Mutating a minibinder against a Roseibacillus four helix bundle protein

The target is a four helix bundle protein from Roseibacillus.

Target sequence: MAKGTQYELQERTYQFAVSVRRVLSEEDLPPVCWEDSKQLLRSSGSVGANYIEANDSLSQRDKIYRMRVARKEASESRHWARLLSQTLPASLRDEMATIEDEADQLARILTTIVKKLPPAE

Starting binder: SREEDEEELEGLRALLRALNEADAAVDASGGSSSAAARAARRRRSPTKPLVMGLQFIVEDRIQNQ

All structures and outcomes here come from computed predictions, not from measurements.

Round 1 makes two mutations in the binder's second helix, Phe56→Trp and Gln63→Arg. Phe56 sits among target Gln6, Tyr51, Asn55, Met67 and Ile113, while Gln63 grazes target Gln6. When the binder takes on both, predicted binding improves, and this becomes the running best. Trp56 trades target Gln6 and Asn55 for Thr5 and Leu117, and adds a hydrogen bond to Tyr51. Arg63 still only grazes target Gln6. The larger ring and its NH donor plausibly suit this pocket, but neither mutation is tested alone.

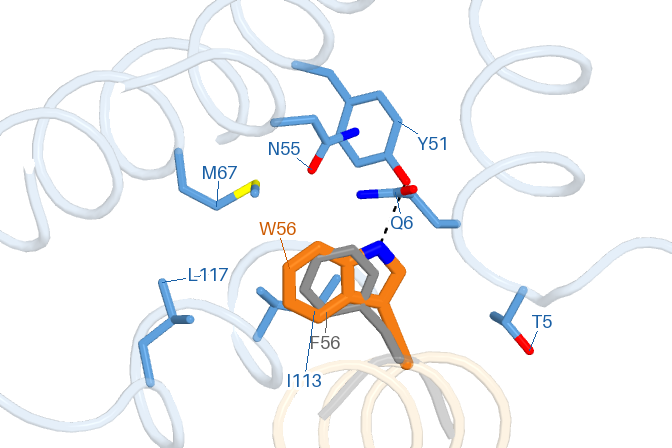
Phe56→Trp, with the old side chain gray, the new one orange, and target residues including Tyr51, Met67, Ile113 and Leu117 blue. Here and below, any dashes link polar atoms that lie close in one sampled model; the description keeps to bonds found in a majority of the models.

Round 2 tries Pro49→Ser, where the proline rests against target Gln105, Arg108 and Ile109. Swapping in serine leaves an about equally good predicted binder, and it is not kept. Ser49 hydrogen-bonds to target Gln105, while binder Arg44 loses its salt bridge to target Asp101. The new bond may offset the lost contacts.

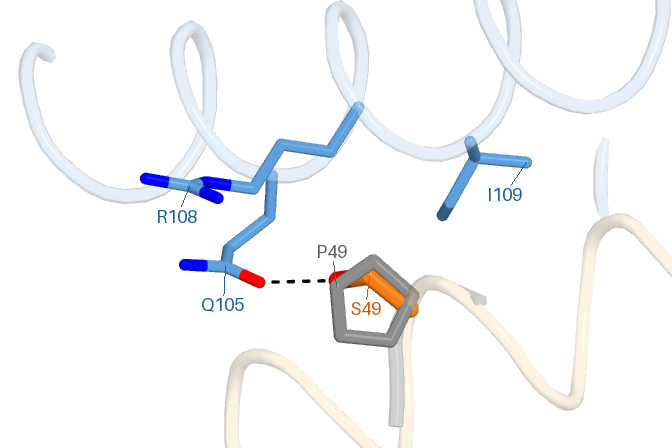
Pro49→Ser beside target Gln105, Arg108 and Ile109.

Round 3 changes the binder by Asp60→Glu, at a salt bridge to target Lys63. What follows for modelled binding is no net effect, so Asp60 stays. Glu60 makes the same bridge, suggesting that charge matters more here than length.

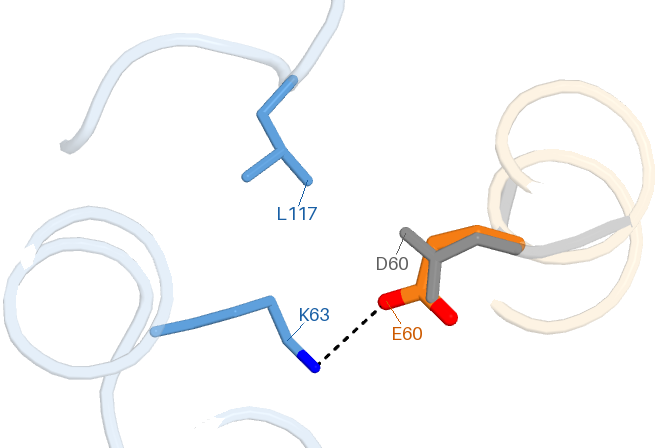
Asp60→Glu beside target Lys63 and Leu117.

Round 4 tests Leu54→Gln, where the leucine lies against target Thr112 and Lys116. With glutamine, the modelled complex seems far more loosely bound, and Leu54 stays. The binder can no longer be placed reliably. A polar amide is probably a poor match for the nonpolar parts of those target side chains.

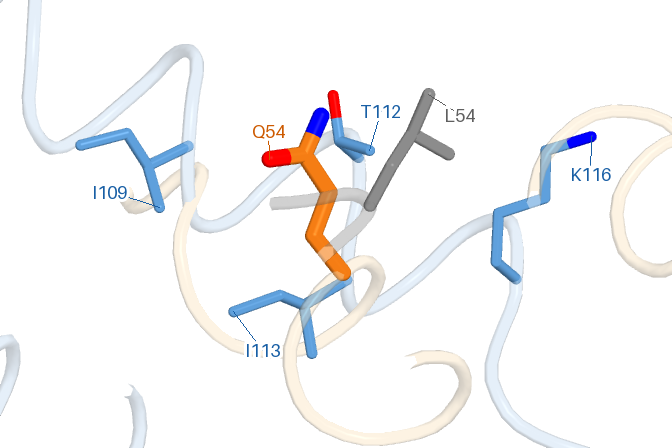
Leu54→Gln, overlaid on the earlier pose, with target Ile109, Thr112, Ile113 and Lys116.

Round 5 makes Leu50→His, replacing another leucine that touches target Thr112. Following the mutation, predicted binding is sharply reduced, and the running best stands. No dependable binding arrangement emerges, so contacts cannot explain the loss, though this particular design may rely on the leucine's packing.

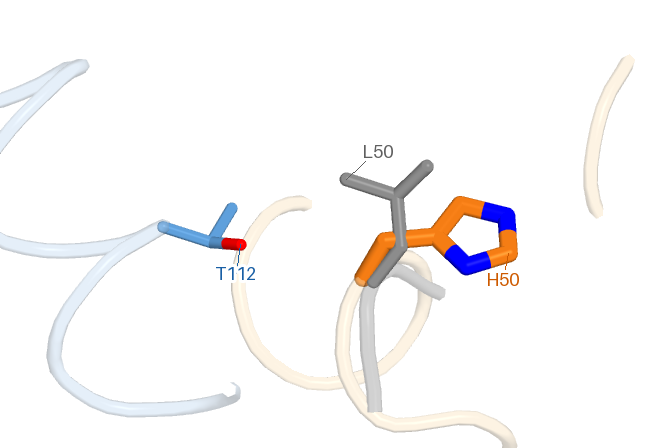
Leu50→His beside target Thr112.

Round 6 tries Glu7→Arg in the binder's first helix, where the glutamate has no lasting contact with the target. Were the binder to adopt it, the expected result would be essentially no change in binding, and it is set aside. Arg7 also stays clear of the target, probably why reversing the charge matters little.

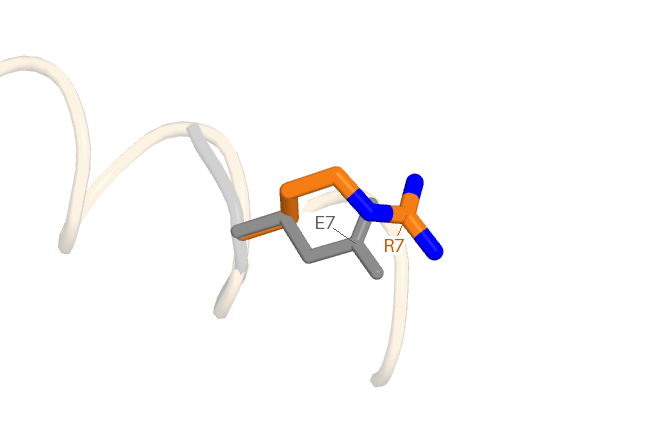
Glu7→Arg, with no target residue near enough to draw.

Round 7 returns to the second helix with Met52→Gln. The methionine nestles against target Thr5, Glu8, Leu9 and Ile109. Swapping in glutamine leaves a weaker predicted binder, so Met52 stays. Gln52 keeps target Ile109 and hydrogen-bonds to Arg12, but gives up the other packing. Binder Trp56 picks up target Gln6, and binder Arg44 loses its salt bridge. The polar contact apparently does not repay these losses.

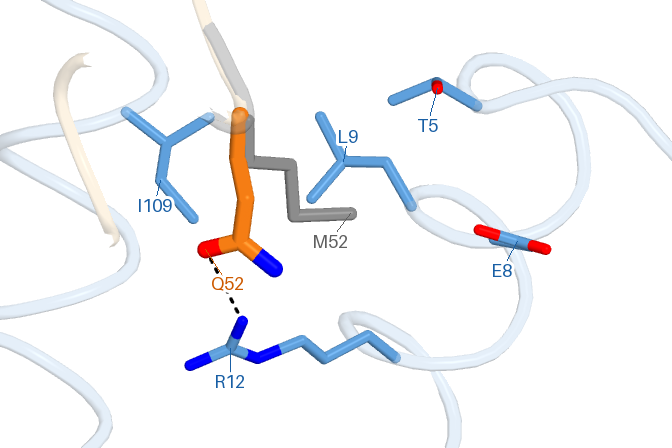
Met52→Gln among target Thr5, Glu8, Leu9, Arg12 and Ile109.

Round 8 changes the binder by Glu59→Thr. The glutamate lies against target Thr5 and hydrogen-bonds to both its backbone and its side chain. The computed effect on binding is impairment, and Glu59 stays. Thr59 only brushes target Thr5 and Gln6, and is likely too short to make those bonds. New contacts from binder Gln55, Trp56 and Arg63 to the same target residues do not appear to compensate.

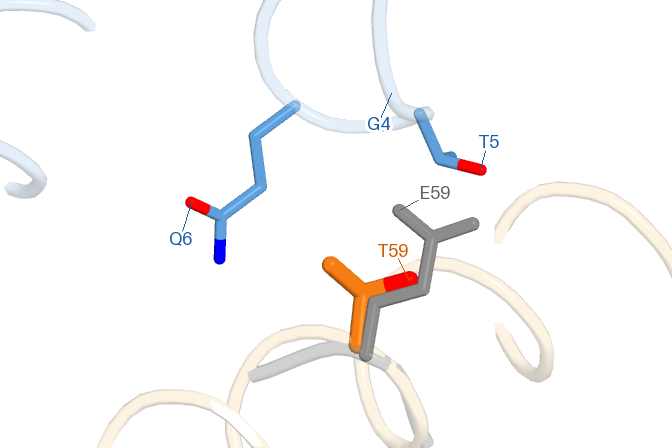
Glu59→Thr beside target Gly4, Thr5 and Gln6.

Round 9 tests Arg61→Asn, where the arginine hydrogen-bonds to the backbone of target Lys116. With asparagine, the predicted complex seems much more loosely bound, so Arg61 stays. The binder's position becomes uncertain. Losing the long, positively charged side chain may be responsible, though there are no reliable contacts to confirm it.

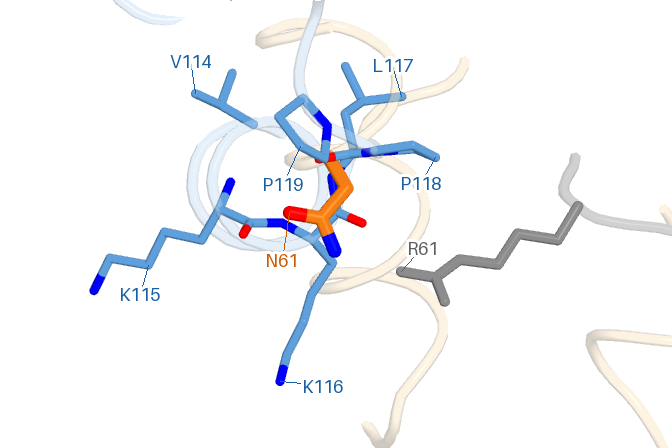
Arg61→Asn, overlaid on the earlier pose, with target Val114 through Pro119.

Round 10 pairs Pro49→Leu with Leu54→Phe. The proline touches target Gln105, Arg108 and Ile109, and the leucine touches target Thr112 and Lys116. Following these mutations, predicted binding is reduced, and neither is kept. Both new residues meet the same partners, and binder Glu59 gains target Gly4, so the contacts do not explain the decline. Extra bulk may fit poorly at either site.

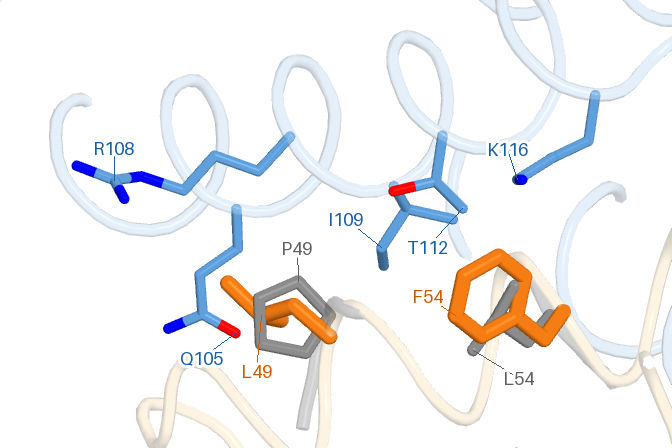
Pro49→Leu and Leu54→Phe with target Gln105, Arg108, Ile109, Thr112 and Lys116.

Round 11 tries Arg61→Lys, again replacing the donor to the backbone of target Lys116. Were the binder to take it on, predicted binding would be about the same, and Arg61 remains. Lys61 loses the hydrogen bond and just skims target Pro118. Set beside the asparagine result, this suggests that length or positive charge matters more than that bond.

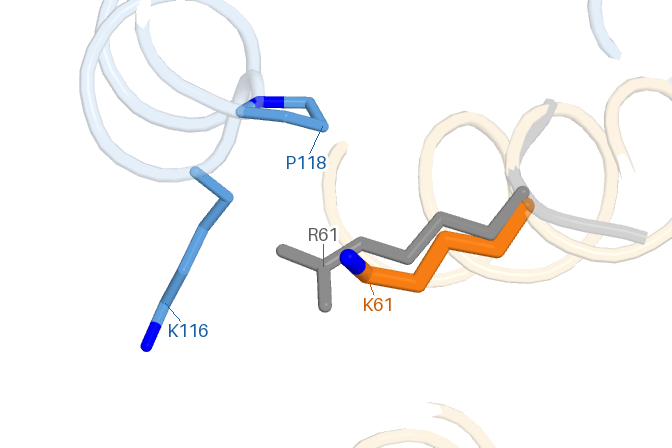
Arg61→Lys beside target Lys116 and Pro118.

Round 12 makes Pro46→Glu, at a second-helix position with no consistent target contact. Swapping in glutamate gives a stronger predicted binder, which becomes the running best. Glu46 only grazes target Arg108, but the backbone of binder Ser45 now hydrogen-bonds to that arginine. Binder Glu59 gains target Gly4, while Met52 lets go of target Thr5, Glu8 and Leu9. Removing the rigid proline may let the nearby backbone settle differently against the target.

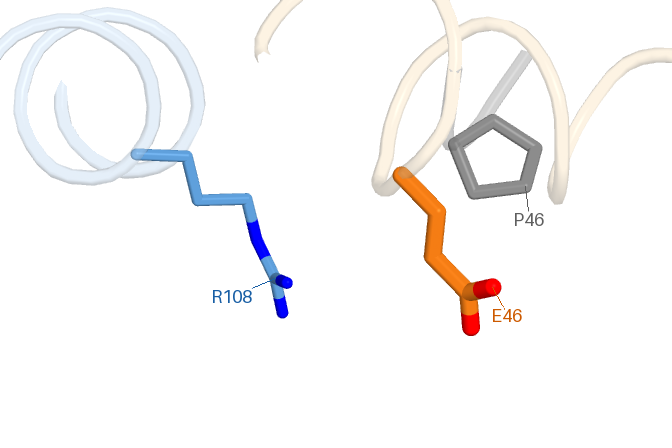
Pro46→Glu beside target Arg108.

Round 13 changes the binder by Leu50→His, now with Glu46 present and the leucine only lightly touching target Thr112. What follows for modelled binding is enhancement, and this becomes the running best. His50 hydrogen-bonds to target Thr112. The backbone bond of binder Ser45 moves from target Arg108 to Gln105, and binder Arg44 loses its salt bridge. Only Pro46→Glu separates this design from the one that fares so poorly in round 5, so that mutation probably positions the histidine to use the threonine's hydroxyl.

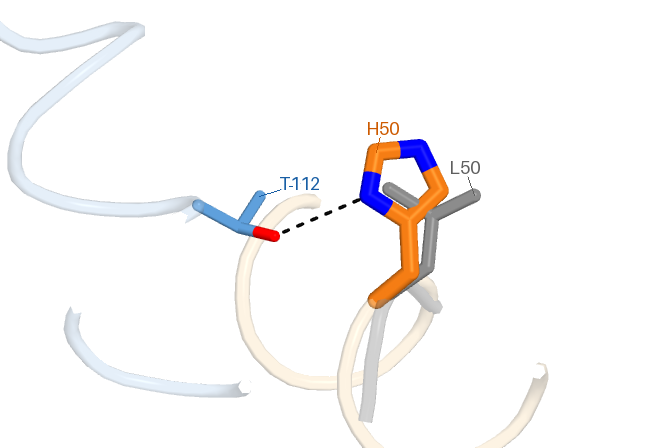
Leu50→His next to target Thr112.

Round 14 tests Glu59→Val, where the glutamate touches target Gly4 and still hydrogen-bonds to Thr5. With valine, the computed complex seems far more loosely bound, and Glu59 stays. No trustworthy placement is found. Valine's side chain cannot hydrogen-bond, and together with the threonine result this points to a need for a long polar acceptor.

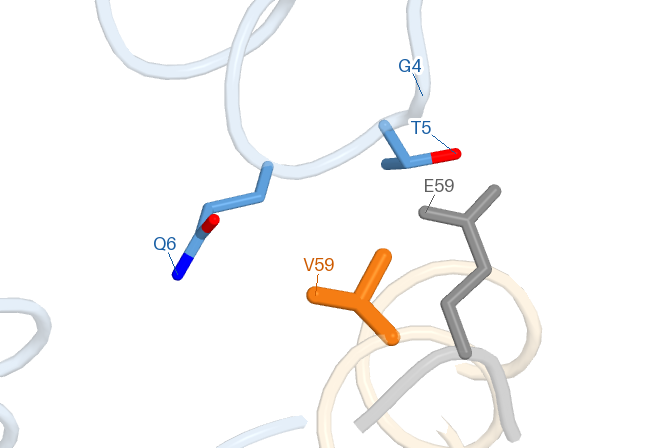
Glu59→Val, overlaid on the earlier pose, with target Gly4, Thr5 and Gln6.

Round 15 makes Ser45→Gly, where the serine's backbone bonds to target Gln105. Following the mutation, predicted binding is greatly reduced, so Ser45 stays. The binder shifts, and Gly45 holds no stable contact. Glycine has the same backbone bonding groups, but its flexibility may loosen the local shape that presents them.

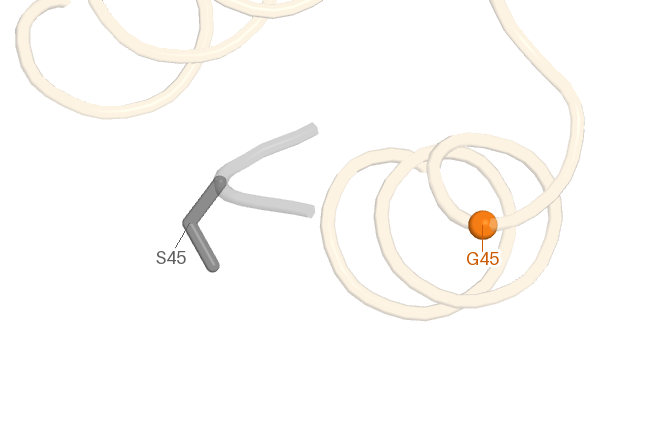
Ser45→Gly, with the old binder overlaid on the new pose and no target residue near enough to draw.

Round 16 combines Glu46→Asp and Asn64→Tyr. The old residues lightly touch target Arg108 and Lys63, respectively. Were the binder to take on both, the predicted result would be a large loss of binding, and neither is kept. Asp46 forms a salt bridge with target Arg108, while Tyr64 hardly reaches Lys63. Binder His50 and Met52 gain packing, but Ser45 loses its bond to target Gln105 and Glu59 loses target Gly4. The shorter acid might pull the backbone out of place, though the tyrosine cannot be ruled out.

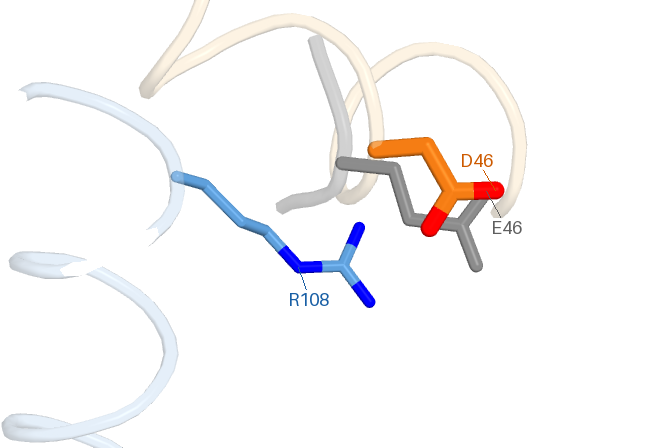
Glu46→Asp beside target Arg108.

The best design overall comes from round 13. It carries Pro46→Glu, Leu50→His, Phe56→Trp and Gln63→Arg, has a confidently modelled interface, and is predicted to bind far better than the start.

Final binder: SREEDEEELEGLRALLRALNEADAAVDASGGSSSAAARAARRRRSETKPHVMGLQWIVEDRIRNQ

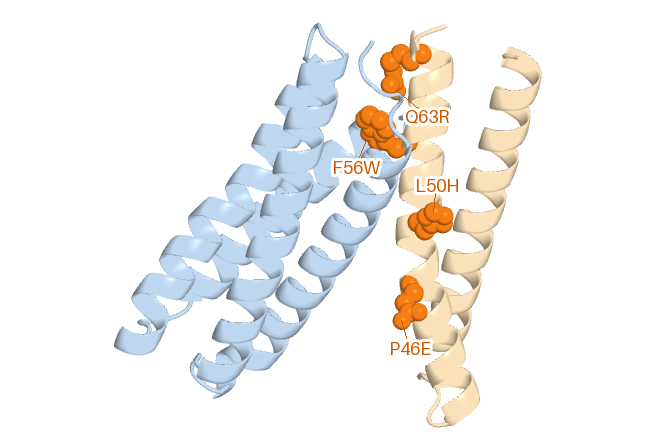
The whole final complex, with the target pale blue, the binder pale orange, and side chains that differ from the start as orange spheres.

For this target, the predictions favor a binder helix with a nonpolar center. Trp56, introduced together with Arg63, sits among target Tyr51, Met67, Ile113 and Leu117. Binder Pro49, Met52, Leu54 and Ile57 cover the target surface from Gln105 to Leu117. Around that center, the favored binder has glutamate at 59 for target Thr5, either acid at 60 for target Lys63, and a long basic residue at 61. It also has serine at 45, with its backbone bonded to target Gln105, and histidine at 50 for target Thr112, provided Glu46 has replaced the proline.

The predictions disfavor glutamine at binder positions 52 and 54, short branched residues at 59, asparagine at 61 and glycine at 45. They also disfavor Leu49 with Phe54 and Asp46 with Tyr64, each judged only as a pair.